User: The target is preprotein translocase subunit SecA, possibly just one domain of it: MPYVPFHEKFLEIAKEETRALIAIDDPELPEGNYGLIEAYCDEVGCDCRRVFFNVYYEERNEVVAVIAYGWENRKFYADWFGRNDPQAIADLKGPALNQASHQSELAPILLDKIKYVLNDRNYVERIKRHYRMFKDLIEEENKSGASIKSDKRVKIGRNDPCPCGSGKKYKKCCMNKKA

The starting design is a 94-residue minibinder: RPRFSARGGGGFILNEVARKNPELAELFRSFSPEQLAQVSQRLKDLLRERLRERGLPPRRDPNVRVVDPPSMPEIYDELQAEFDEQVREFAREQ

Computed backbone of the complex, before any changes:
Amino acid sequence: MPYVPFHEKFLEIAKEETRALIAIDDPELPEGNYGLIEAYCDEVGCDCRRVFFNVYYEERNEVVAVIAYGWENRKFYADWFGRNDPQAIADLKGPALNQASHQSELAPILLDKIKYVLNDRNYVERIKRHYRMFKDLIEEENKSGASIKSDKRVKIGRNDPCPCGSGKKYKKCCMNKKA
Amino acid sequence: RPRFSARGGGGFILNEVARKNPELAELFRSFSPEQLAQVSQRLKDLLRERLRERGLPPRRDPNVRVVDPPSMPEIYDELQAEFDEQVREFAREQ
């Protein structure tokens, strides 16, 4: 699934508003900077209300964890998923390690740390704002008559499986969801 | 001249100082491993104190600080002079 880093569209805002963790003498994390790099779904009409944190460890120059998080309640993700599978719904809401991504040995530790970080309501509101900015920009790019990306959007029929991975029809998933 | 690169605890601070100040990068190359560990600990203690003032203190994790840019770039820029002074003071003590 193509999640695009927020900084590819909003570099200056990302420089000012991307959160990080700095570990100093921590018993579990190697010392240094862990950037919580935000990535969002770039599919037109998809309203997943989720962020993927690519946790970048500067000392290794490497993404050491990929953590998915959704800020809506569990019912939102249950409706979005469309099947009664409590574990899948819990993973969609997160925070959870993205199973499709490479995860380093540090990933479970970072998942615990980020759960604490996400208790900051002001930070969660920042993530929601970044998501809305990102989705609005994607919509504007679509209206500008962008090249091949416009053609790819046409390929997603209302009754096709939603590209967000929910398993629902597009019209019953991301097409009709409200912020 | 190749970039100074330290391994182990506190090495990320020494690397940042050396990147910003080539004179201090050369000084680090003259230090023994023990001296590098000692000066690294001083810089680490300074960073911890300054981050305590700026970061959200985690309830469970006293050694992990949450920071926001622009505060991260600002913190590093502000501390550069203090890092430099600590390194020079340490060198004088040797």

Where do they meet?

Expert: The binder's short strand, V64 to V67, pairs with the target's strand at A20 to I22. The binder's third helix covers target I22 and I24, with acidic D25 and E31 nearby, and the loop after that helix reaches target K113 and Y116. All structures and binding changes here are computed predictions, and no measurement confirms them.

User: Binder V64 sits in the strand, against target L21, A23, D26 and K113. Does V64I leave binding unchanged?

Expert: No, predicted binding goes up, and this mutant becomes the best design so far. Isoleucine touches the same residues. It keeps the branched shape that suits a strand, and its extra carbon probably fills the space better.

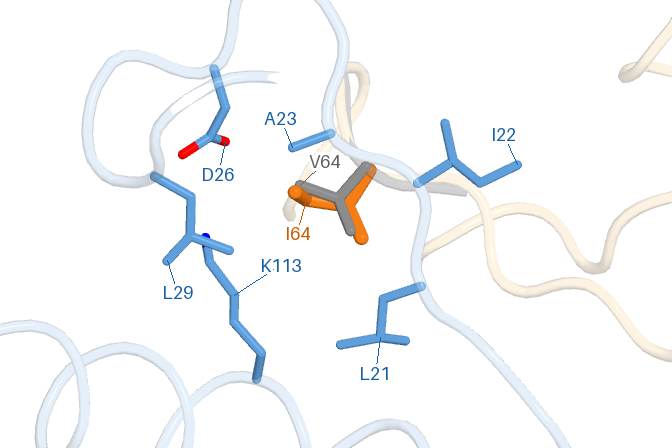
V64I beside target L21, A23, D26 and K113, with the old side chain gray, the new one orange and target residues blue. Only one of the repeated predictions is pictured each time, with dashes for its possible hydrogen bonds; some don't hold up in repeat predictions, and the text doesn't count them.

User: Binder R60, in the loop, rests on target Y116. Would you expect R60P to destabilise the complex?

Expert: Yes, the complex is likely destabilised, so R60 stays. Proline still touches Y116, so the contacts don't explain the loss. It may restrict the loop awkwardly.

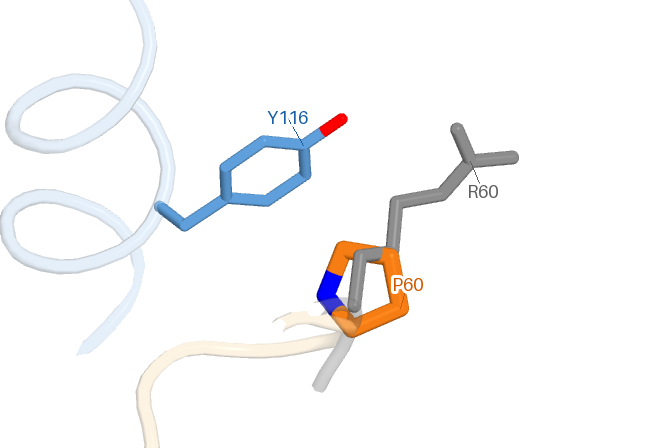
R60P beside target Y116.

User: Binder L51, in the third helix, leans on target I22. Explain how L51P changes binding.

Expert: It erodes predicted binding and is dropped. Proline makes no lasting target contact and, lacking a backbone NH, may also distort the helix.

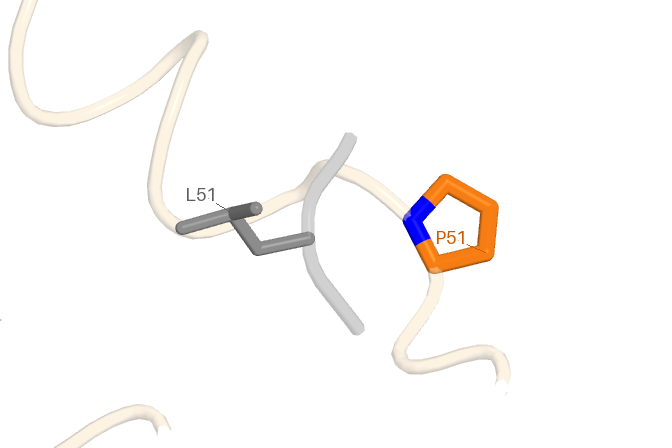
L51P, with the old binder laid onto the new pose and no target residue near enough to draw.

User: Binder F12, in the first helix, touches target E31, G32 and E59, while P69, in the fourth, touches target E16, E17 and T18. Does F12W with P69F leave binding unchanged?

Expert: No, predicted binding falls sharply, and neither is kept. W12 loses E59, and F69 trades proline's packing for a backbone hydrogen bond with T18. The larger rings may fit poorly, but either could be responsible.

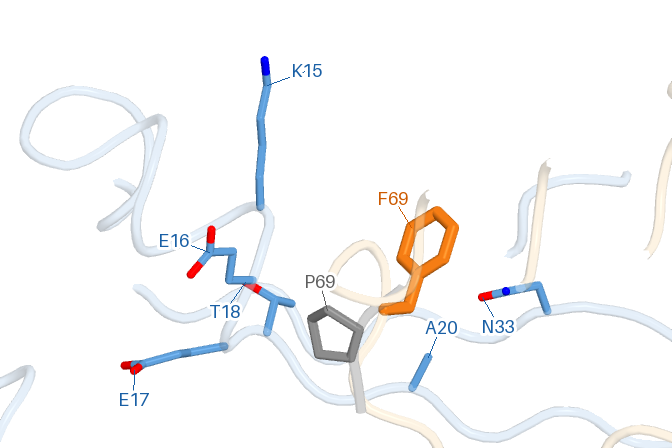
P69F near target K15, E16, E17 and T18.

User: Binder R65, in the strand, shares a backbone hydrogen bond with target I22. Would you expect R65F, together with F12W at the contact with target E31, G32 and E59, to destabilise the complex?

Expert: No, stability likely stays about the same, and the pair is set aside. F65 keeps the backbone bond and reaches target I24. W12 also reaches I24 and hydrogen-bonds to E31, but leaves E59. Binder L51 loses target I22, so gains and losses may cancel.

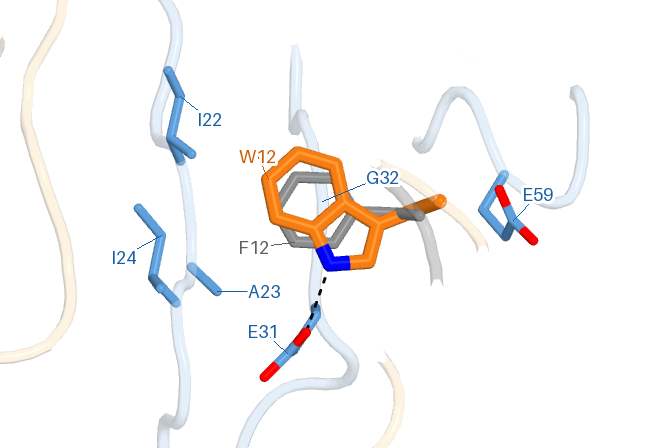
F12W near target I24, E31, G32 and E59.

User: Binder K44, in the third helix, touches target I24 and forms salt bridges with D25 and E31. Binder V67 pairs with target A20 and packs against A20 and I22. How does K44R with V67A change binding?

Expert: It severely erodes predicted binding, and both are dropped. The mutant has no reliable pose from which to read contacts. Alanine would offer less hydrophobic surface, and arginine's broader tip may fit differently from lysine's.

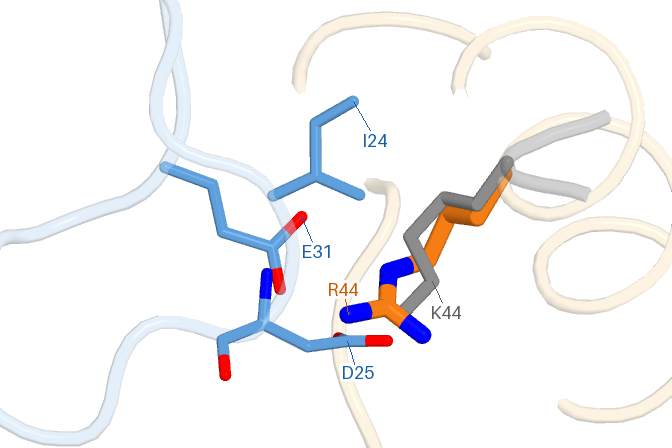
K44R near target I24, D25 and E31, with the mutant laid onto the earlier design's pose.

User: Now K44R, at those same salt bridges, comes with R60Q, at the contact with target Y116. Does that leave binding unchanged?

Expert: No, predicted binding drops steeply, again without a trustworthy pose, so neither is kept. K44R is common to both mutants, which suggests that positive charge alone is not enough there, though it is never tested by itself.

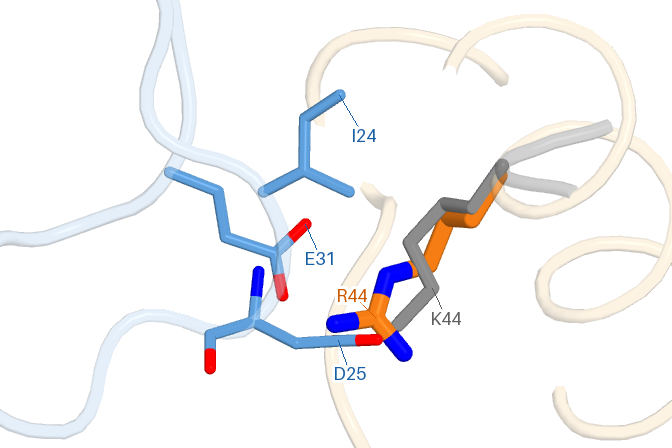
K44R beside target I24, D25 and E31, with this mutant overlaid on the earlier design's pose.

User: Binder loop residues P2 and R59 have no steady target contact in the best design so far. Would you expect P2E with R59Q to destabilise the complex?

Expert: No, the complex is likely stabilised, and both carry forward. E2 stays clear of the target and Q59 only grazes Y116, while binder P70 gains contacts with target T18 and N33. The effect may be indirect, and neither replacement can take sole credit.

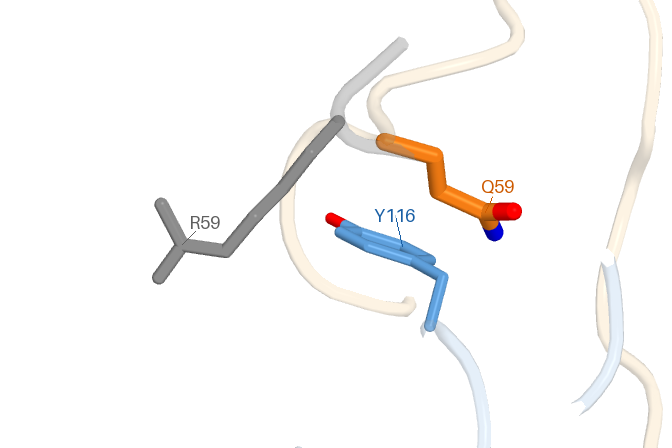
R59Q beside target Y116.

User: Binder R65 still offers just its backbone bond to target I22. What does R65F alone do to binding?

Expert: It boosts predicted binding and is kept. The bond remains, the ring lies against target I24, and binder I64 now reaches target L29, though P70 loses its new contacts. An aromatic ring probably suits this hydrophobic patch better than a charged group. F12W may have masked the benefit earlier, but the background differed too.

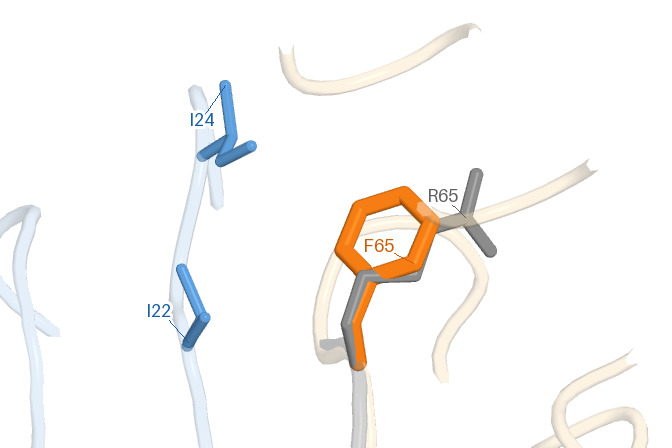
R65F beside target I22 and I24.

User: Binder Q59 now rests on target Y116, and M72, in the fourth helix, touches target I22 and N33. Does Q59M with M72L leave binding unchanged?

Expert: Yes, predicted binding is about unchanged, and neither is adopted. M59 spreads across target K113, Y116 and V117, but L72 loses N33 and binder I64 loses target A23, perhaps offsetting that.

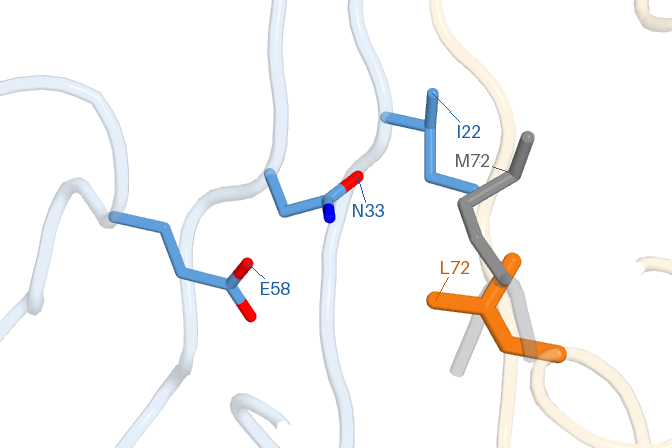
M72L near target I22, N33 and E58.

User: Binder L51 touches target I22, while P73, in the fourth helix, has no steady target contact. Would you expect L51M with P73L to destabilise the complex?

Expert: Yes, it is likely destabilised, and both are dropped. M51 only brushes target I22 and I24, and L73 makes no lasting contact. As with L51P, looser packing at position 51 could be the cause, though P73L may contribute.

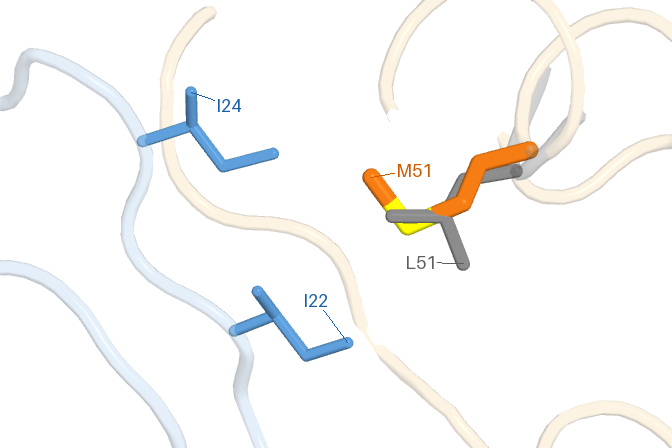
L51M near target I22 and I24.

User: Binder R60 now has a salt bridge with target D112, besides touching Y116 and lying near the like-charged K113. How does R60P change binding here?

Expert: It erodes predicted binding, so R60 stays. Proline keeps only Y116, and binder L47 loses target I24 as other contacts shift. The missing salt bridge may matter, but the earlier R60P mutant was weaker in the predictions with no such bridge to lose.

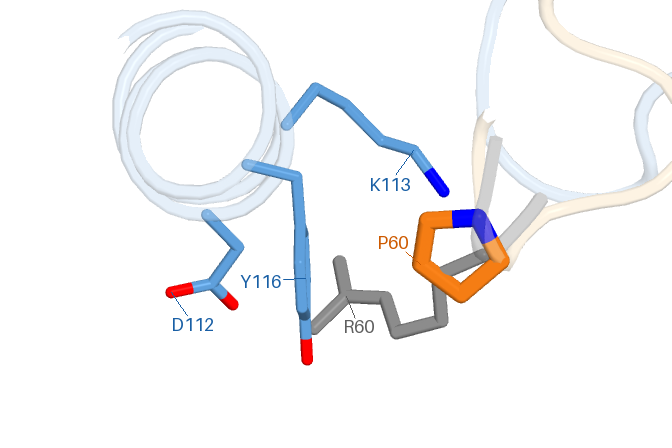
R60P near target D112, K113 and Y116.

User: Binder V66, in the strand, lies against target R19 and L21, and P73 is still off the interface. Does V66T with P73K leave binding unchanged?

Expert: No, predicted binding goes up, and both are kept. T66 touches the same residues, and K73 has no steady target contact. Binder K44 regains its salt bridge with target E31 and F12 gains a backbone hydrogen bond to target E59, while L51 leaves target I22. Threonine's hydroxyl may suit the polar surroundings of R19, or losing proline may ease the helix. The two effects cannot be separated.

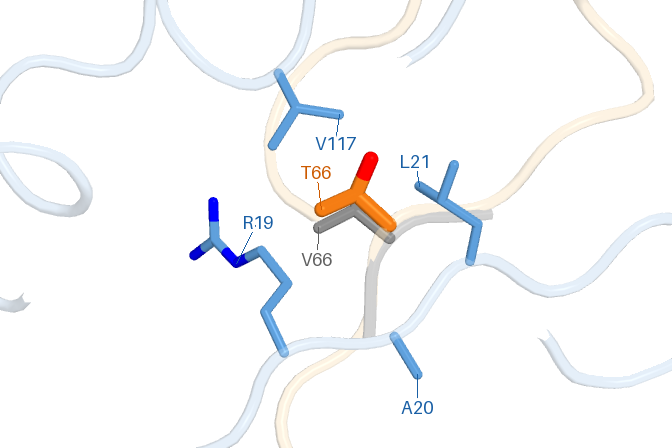
V66T near target R19, A20, L21 and V117.

User: Binder P57, in the loop, touches target R19. Would you expect P57F to destabilise the complex?

Expert: No, stability likely stays about the same, and P57 remains. The ring also touches R19, and a new hydrogen bond from binder Q41 to target D25 brings no clear predicted gain.

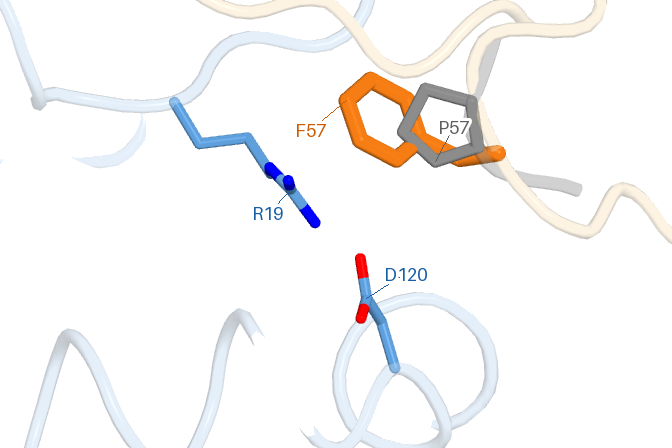
P57F near target R19 and D120.

User: Binder D61, in the same loop, forms a salt bridge with target K113 but sits near acidic E28. What does D61N do together with P57F, at the contact with target R19?

Expert: It leaves predicted binding roughly as is, so neither is adopted. N61 hydrogen-bonds to target D26, F57 loses R19, and binder R60 loses its bridge to target D112. Relief from charge repulsion may balance the lost bridges.

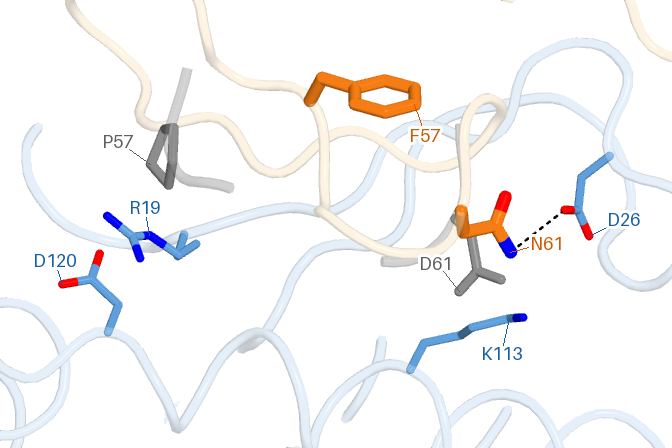
D61N and P57F near target R19, D26, K113 and D120.

User: In the best design so far, binder R60 still bridges to target D112, near K113, and rests on Y116. Does R60P leave binding unchanged in this background?

Expert: Yes, predicted binding is about the same, and R60 is retained. Proline again keeps only Y116, and binder K44 loses target E31 while small contacts form elsewhere. The contacts don't explain the different outcome, but the cost of proline seems to depend on the rest of the binder.

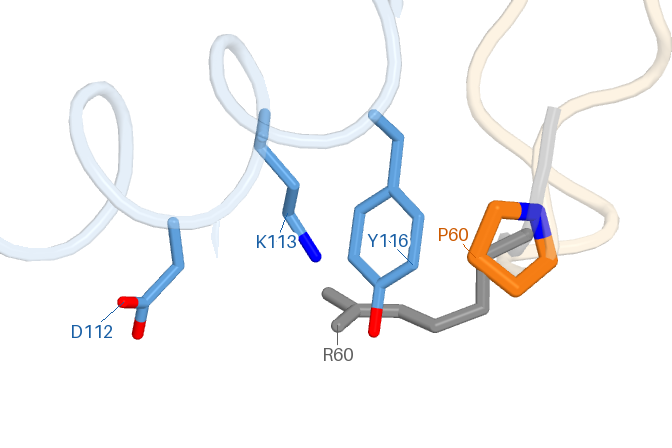
R60P beside target D112, K113 and Y116.

User: Which design comes out best overall?

Expert: The one carrying P2E, R59Q, V64I, R65F, V66T and P73K. It has a confidently modelled interface and is predicted to bind far better than the start: RERFSARGGGGFILNEVARKNPELAELFRSFSPEQLAQVSQRLKDLLRERLRERGLPPQRDPNIFTVDPPSMKEIYDELQAEFDEQVREFAREQ

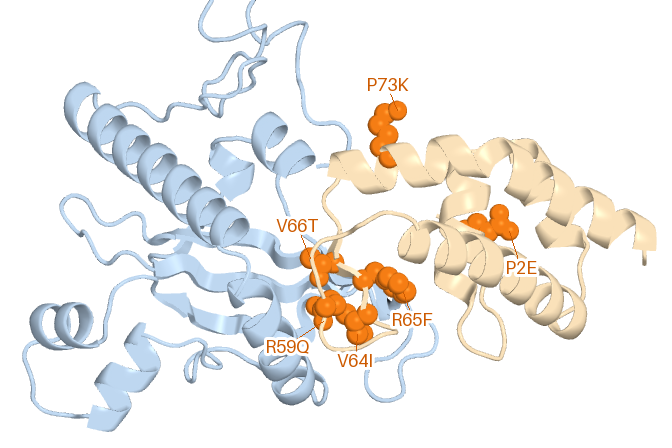
The whole final complex, with the target pale blue, the binder pale orange and side chains that differ from the start as orange spheres.

User: What does this target want from a binder?

Expert: The predictions favor a strand paired with target A20 and I22 and flanked by hydrophobic side chains. The clearest gains come from isoleucine at binder position 64, against target L21 and A23, and phenylalanine at 65, over target I22 and I24. Threonine suits 66, though its gain is shared with P73K. Binder V67 covers target A20 and I22, while F12 and L47 help cover target I24.

Around this core, the favored design matches charges: binder K44 and R48 face the target's acidic D25 and E31 region, and binder D68 faces target R19 and R126. The salt bridges from binder R60 and D61 appear more dispensable.

The predictions argue against proline at binder position 51, and at 60 it never helps. K44R, V67A, R60Q, P69F, F12W, L51M and P73L also call for caution, although their predicted losses all come in pairs, so none is convicted alone.